# A minibinder against the acetolactate synthase small subunit

The target was the acetolactate synthase small subunit from a Planctomycetota bacterium, possibly a single domain of it. The site lay mainly on its helices, where hydrophobic side chains sat among acidic ones.

Target sequence: MAKIVPVVKVQDFIGQDVVARDLMLISVTCPPEKRPEMMALIEMFNGKVVDIAQKIVMVEIAGPESKIEAFIDACRPYGIKSMVRTGTVAMARQTRTKTEE

Starting minibinder, 90 residues: HLSEEDKEEVKELLREVRGLIAQLRRILDEAGDEWSDRDKEELREILRELEKLEKKFEHPSNGYYRTMRNVLKLVIKIMIKRIERIKANQ

Modelled complex:
Amino acid sequence: MAKIVPVVKVQDFIGQDVVARDLMLISVTCPPEKRPEMMALIEMFNGKVVDIAQKIVMVEIAGPESKIEAFIDACRPYGIKSMVRTGTVAMARQTRTKTEE
Amino acid sequence: HLSEEDKEEVKELLREVRGLIAQLRRILDEAGDEWSDRDKEELREILRELEKLEKKFEHPSNGYYRTMRNVLKLVIKIMIKRIERIKANQ
Repeated sequence: MAKIVPVVKVQDFIGQDVVARDLMLISVTCPPEKRPEMMALIEMFNGKVVDIAQKIVMVEIAGPESKIEAFIDACRPYGIKSMVRTGTVAMARQTRTKTEE
Repeated sequence: HLSEEDKEEVKELLREVRGLIAQLRRILDEAGDEWSDRDKEELREILRELEKLEKKFEHPSNGYYRTMRNVLKLVIKIMIKRIERIKANQ
């Protein structure tokens, strides 16, 4: 059962000072003839191929929720085999606070 | 002929991508405080993705016009849907 923990939403819907990221691993049906198409799509979303099988490509993609949702939508015509997401994490947007790591 | 027809269709799709880029730039330029910072940032992300797509397909170095066409058609459809969803937040 999927667990929904909208931490960003609970914390501060007015707070625009957060950087919010979600991480997804998604397995997509992708026969060899569709692979160049899929690779171009993945590259556009700054995703990373983390596994390739004969008819499946597994992709790691990170970003705002809207980017994750858009990539999921782009994958639907190919067929989504499985997908897991961490859920959104957020941190203060102030750039000076990220001096380490 | 396959390559000629695909080449022309890719040109039309790239023109559509450029149209979306221009549209997003105009929206972002005209956006005031009525647009949330989150929605503006999402539009900027979409803009970056479209600019990257335009750059990748501007110089078809490998001649895979059918692949280019298929990717462009899919991405344009998705990006339009995302843009419209964000605009609906207005």

All structures and binding outcomes here were predicted by a model, so they are plausible guesses rather than measurements.

At the start, binder helix 2 lay against target Glu43, Met44 and Asn46, while helix 3 ran from target Pro36 and Glu37 to Ala70, Asp73 and Ala74. Each round applied one or two swaps to the incumbent, the best design so far.

## Helix 3 and the patch around target Ala74

Round 1. Owing to L74I and M79F, both in helix 3, the complex was predicted to end up about as stable as before. Binder Ile74 kept leucine's contact with target Ala74 and added Tyr78. Binder Met79 had grazed target Phe45, whereas phenylalanine found no steady partner. The pair was dropped.

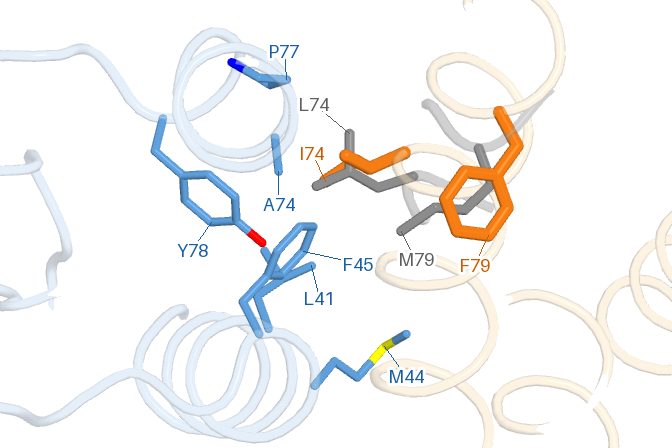
L74I and M79F, with old side chains in gray, new ones in orange, and target residues including Leu41, Phe45, Ala74 and Tyr78 in blue. Only one of the repeated predictions is pictured each time, with dashes for its possible hydrogen bonds; a bond that most other predictions lack is treated as absent in the text.

Round 2. If L74I went ahead alone, the model predicted, the incumbent would be outperformed. Binder Ile74 now reached target Leu41 as well as Ala74 and Tyr78, so its branched shape seemed to engage more of this hydrophobic patch. M79F had apparently cancelled that benefit. L74I was carried forward.

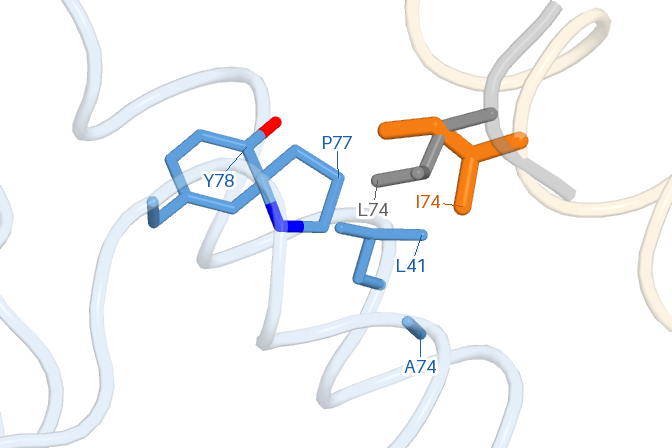
L74I beside target Leu41, Ala74, Pro77 and Tyr78.

## Target Glu37 to Asn46

Round 3. In silico, K56N with N70Q was expected to lower affinity sharply. Binder Lys56 in helix 2 had formed a salt bridge with target Glu43, and binder Asn70 in helix 3 had hydrogen-bonded to target Glu37. The variant could not be placed reliably. Disturbing both acids' partners was a plausible cause, though neither swap was tested alone. Both were discarded.

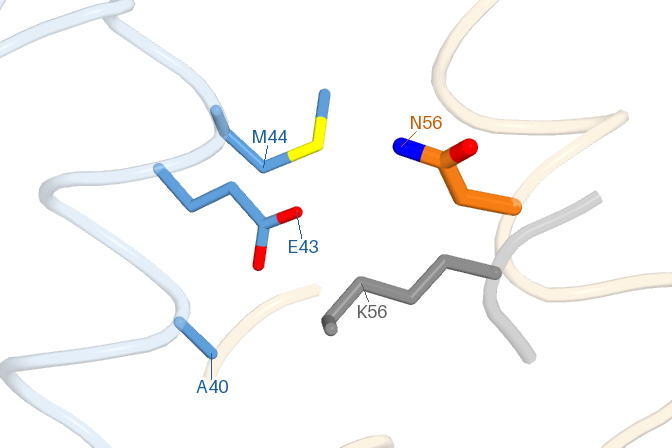
K56N beside target Ala40, Glu43 and Met44.

Round 4. Checked I74M in silico; it looked like a large downgrade. Binder Ile74 had nestled against target Leu41, Ala74 and Tyr78, but with methionine no trustworthy binding mode emerged. The longer, more flexible chain may have fitted that patch poorly. Isoleucine stayed.

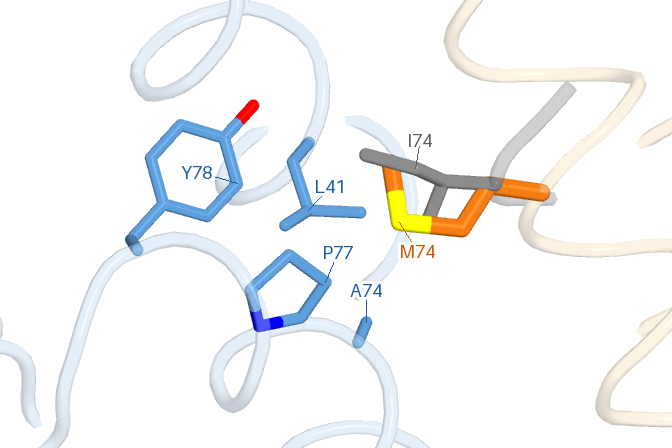
I74M beside target Leu41, Ala74, Pro77 and Tyr78.

Round 5. By the model's reckoning, the K52Y variant was a weaker binder than the incumbent. Binder Lys52 in helix 2 had lain across target Met44 and hydrogen-bonded to Asn46 and the Glu43 backbone. A rigid ring probably could not reproduce this, although the variant's position was too uncertain to tell. Lysine was retained.

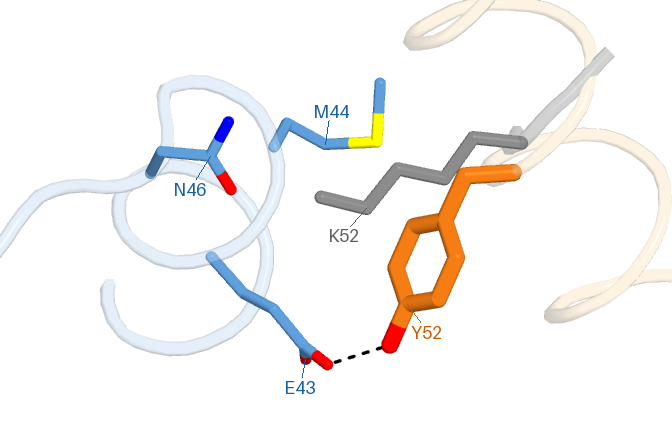
K52Y beside target Glu43, Met44 and Asn46.

Round 6. With K52N and Y64F, predicted affinity fell. Binder Asn52 held none of lysine's contacts, presumably for lack of reach, and Phe64 in helix 3 lost tyrosine's faint touch on target Ala40. The result was consistent with a need for lysine at binder position 52, but either swap could have contributed. Neither was kept.

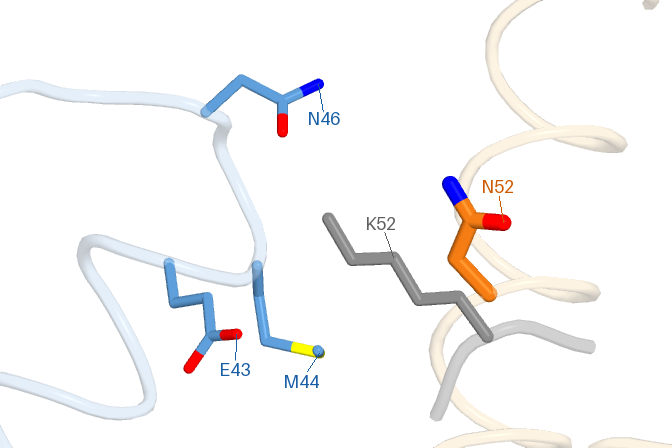
K52N beside target Glu43, Met44 and Asn46.

## The edges of the interface

Round 7. Owing to D37E and E42Y in helix 2, the modelled complex neither strengthened nor weakened appreciably. Binder Glu37 brushed target Asp17 and Arg96, where aspartate had made no steady contact. Binder Tyr42 traded a hydrogen bond to target Ser66 for packing against Pro64, and binder Lys52 gained packing against target Glu43. These changes may have balanced out, and the incumbent stood.

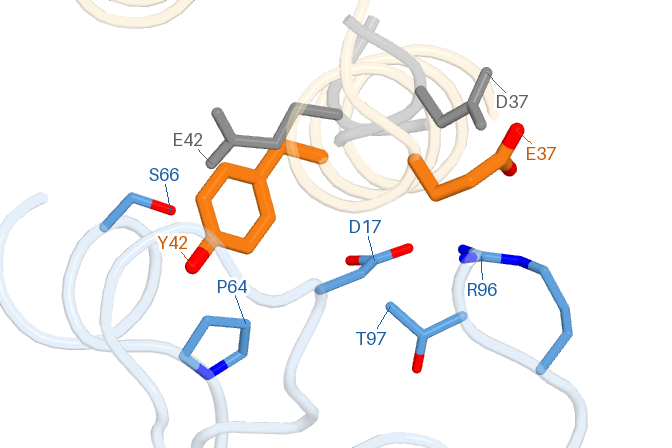
D37E and E42Y near target Asp17, Pro64, Ser66 and Arg96.

Round 8. If D37L and T67H went ahead, the incumbent was expected to remain the better binder. Binder position 37 had no stable contact before or after. His67 in helix 3 met target Pro36 and Glu37 as threonine had, but binder Ile74 lost target Leu41. The bulkier ring may have nudged the helix, though the swaps were not separated. Both were dropped.

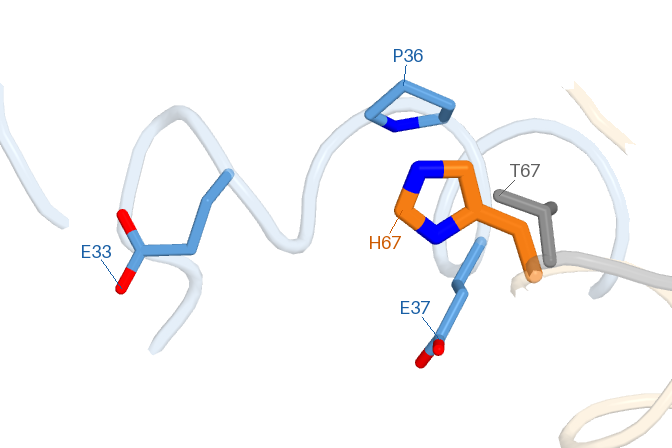
T67H beside target Glu33, Pro36 and Glu37.

## The centre, around target Leu41 and Met44

Round 9. In silico, W35Y with E49Q was expected to raise affinity greatly. Binder Glu49 in helix 2 had only skimmed target Met44. Gln49 hydrogen-bonded to that residue's backbone and lay against Phe45, while binder Lys56 gained contact with target Ala40. Unlike a carboxylate, an amide can donate a hydrogen bond to a backbone carbonyl, and it is easier to bury. That made Gln49 the likelier cause, since binder loop position 35 had no steady contact in either form, but an indirect effect of Tyr35 remained possible. Both swaps joined L74I in the incumbent.

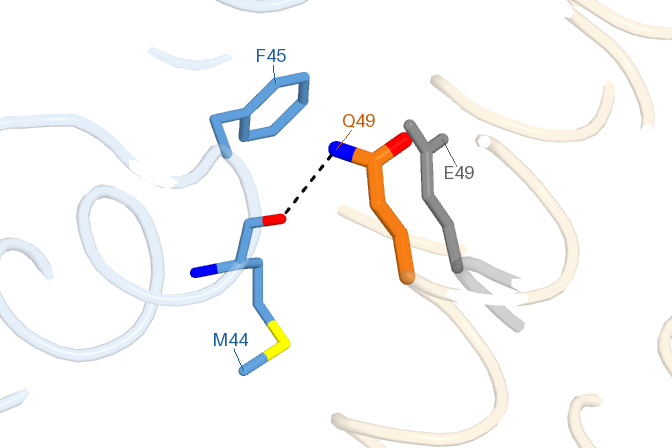
E49Q beside target Met44 and Phe45.

Round 10. Checked the reversion I74L in silico; it looked like a wash. Binder Leu74 touched target Leu41 and Ala74, with Pro77 replacing Tyr78. Target Met44 gained packing from binder Val75 and lost it from Lys52. Leucine now reached target Leu41, as it had not at the start, which might explain why it matched isoleucine here. The incumbent kept Ile74.

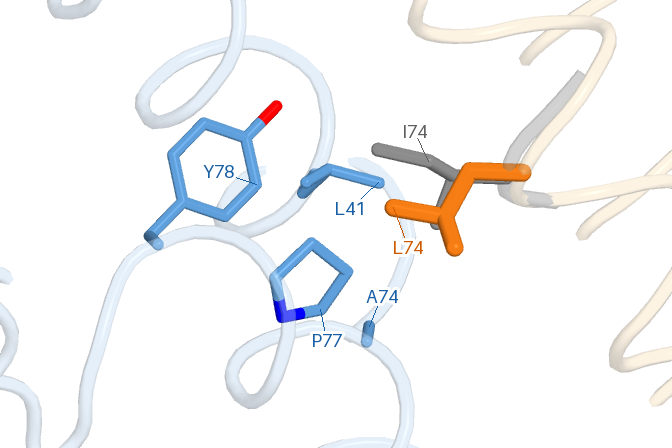
I74L beside target Leu41, Ala74, Pro77 and Tyr78.

Round 11. By the model's reckoning, the variant with L53M and V71L bound far more weakly than the incumbent. Binder Met53 in helix 2 still met target Met44, but Leu71 in helix 3 exchanged target Glu37 and Ala40 for Leu41. Binder Ile74 lost target Leu41, and binder Asn70 stopped packing against target Glu37. Crowding by the larger Leu71 seemed plausible, without clearing Met53. The pair was rejected.

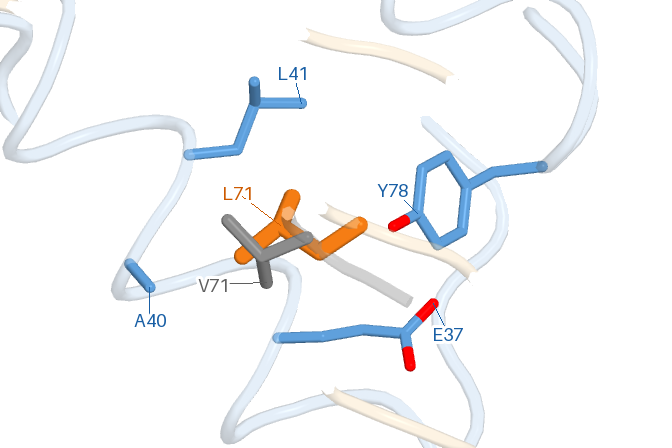
V71L among target Glu37, Ala40, Leu41 and Tyr78.

## The polar rim

Round 12. With E45V, the binder's computed affinity fell. Binder Glu45 in helix 2 had made only glancing contact with target Asn46, and valine made none that lasted. So small a change hardly explained the result; valine's poor helix-forming tendency may have mattered. Glutamate stayed.

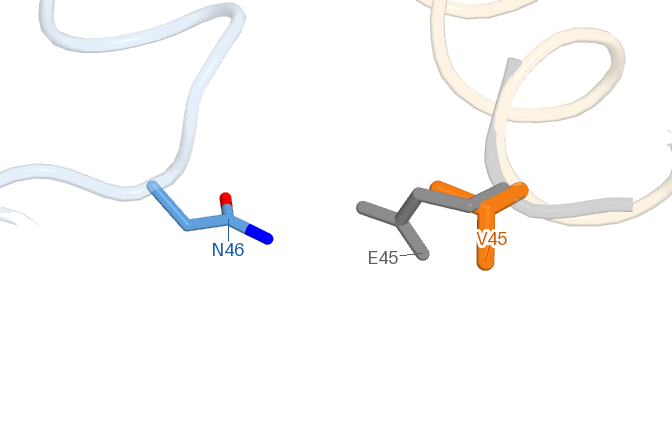
E45V near target Asn46.

Round 13. Owing to E16Q and T67S, the predicted complex weakened. Binder position 16 in helix 1 had no steady target contact either way. Binder Ser67 kept target Glu37 but lost Pro36, and binder Ile74 again lost target Leu41. Threonine's methyl group may have helped seat helix 3, although E16Q could have acted indirectly. Neither swap was adopted.

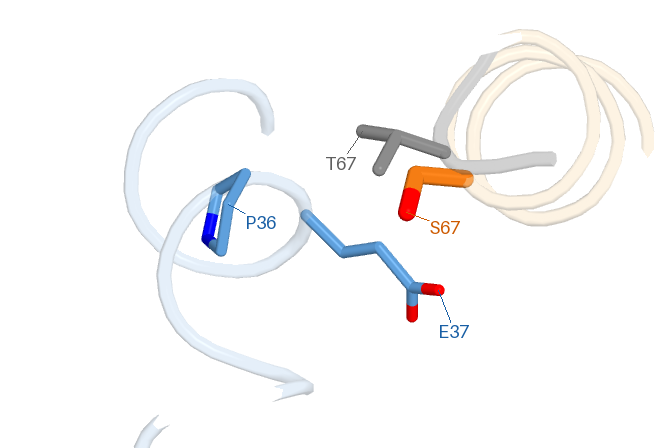
T67S beside target Pro36 and Glu37.

Round 14. If D37A went ahead, the incumbent would be roughly matched, according to the prediction. Binder Asp37 by now formed a salt bridge with target Arg96 but also sat near the like-charged Asp17. Alanine merely grazed target Asp17. Removing an attraction and a repulsion together plausibly evened out, and aspartate remained.

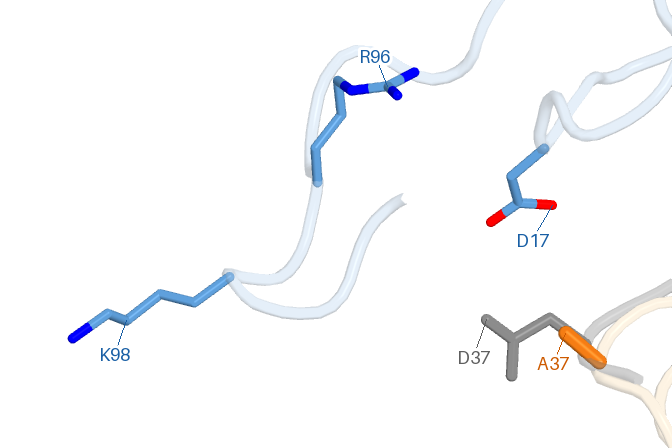
D37A near target Asp17, Arg96 and Lys98.

## Packing against the target helices

Round 15. In silico, I78V was expected to leave affinity about unchanged. Binder Val78 in helix 3 covered target Ala70, Asp73 and Ala74 just as isoleucine had, suggesting that the extra carbon added little. The incumbent stood.

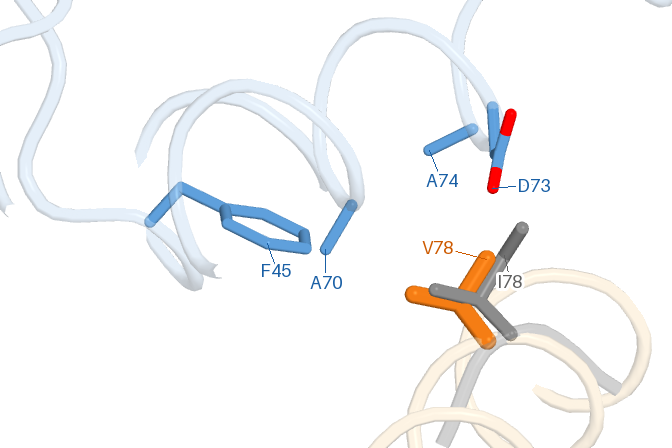
I78V beside target Phe45, Ala70, Asp73 and Ala74.

Round 16. Checked L53A with I78V in silico; it looked like an even trade. Binder Ala53 still touched target Met44, and Val78 kept isoleucine's partners. New packing joined binder Lys56 to target Glu43, binder Phe57 to target Met44, and binder Val71 to target Leu41, perhaps compensating for the lost bulk. Neither swap was carried forward.

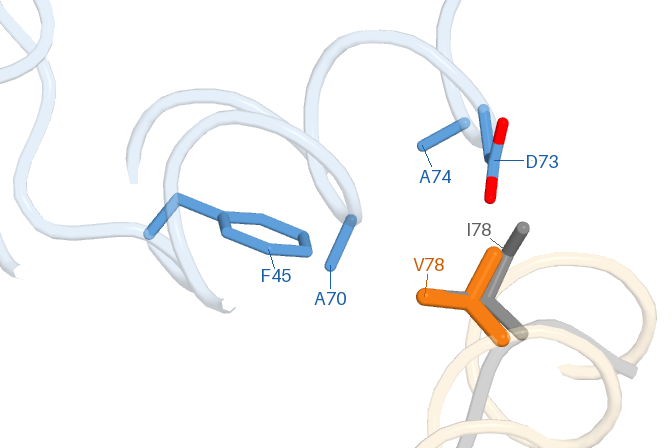
I78V with target Phe45, Ala70, Asp73 and Ala74.

## The whole interface

The best design came from round 9 and carried W35Y, E49Q and L74I. It was predicted to bind far better than the starting design, with a confidently modelled interface.

Final sequence: HLSEEDKEEVKELLREVRGLIAQLRRILDEAGDEYSDRDKEELREILRQLEKLEKKFEHPSNGYYRTMRNVLKIVIKIMIKRIERIKANQ

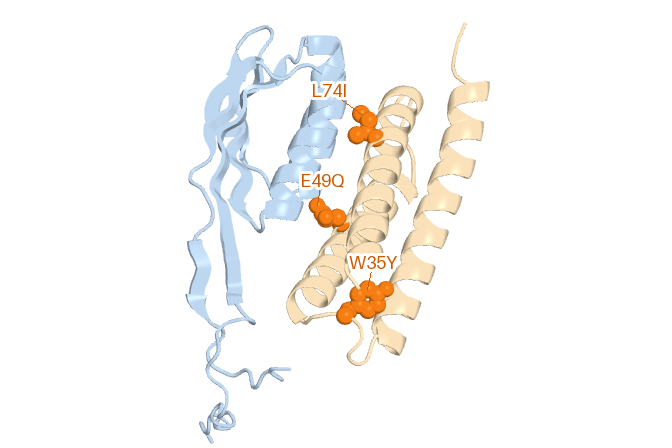
The final complex, with the target in pale blue, the binder in pale orange, and the side chains changed by W35Y, E49Q and L74I as orange spheres.

On binder helix 2, the predictions favored long polar side chains that could both pack and donate hydrogen bonds. Gln49, introduced alongside Tyr35, and Lys52 bonded to the target backbone at Met44 and Glu43, while binder Lys56 paired with the charge of target Glu43.

On helix 3, they favored a branched hydrophobic residue at binder position 74 that reached target Leu41, a contact lost in several weaker variants. Compact binder Thr67 and Val71 suited the stretch from target Pro36 to Ala40. Binder Asn70 and Lys81 partnered target Glu37 and Asp73, though Lys81 was never varied. Alanine at binder position 37 and valine at 78 were tolerated, as was alanine at 53 together with that valine.

In the binder, the predictions argued against methionine at 74, tyrosine at 52 and valine at 45. On the less direct evidence of paired swaps, they also disfavored shortening Lys52 or Lys56, resizing Thr67, enlarging Asn70 or Val71, and placing methionine at 53.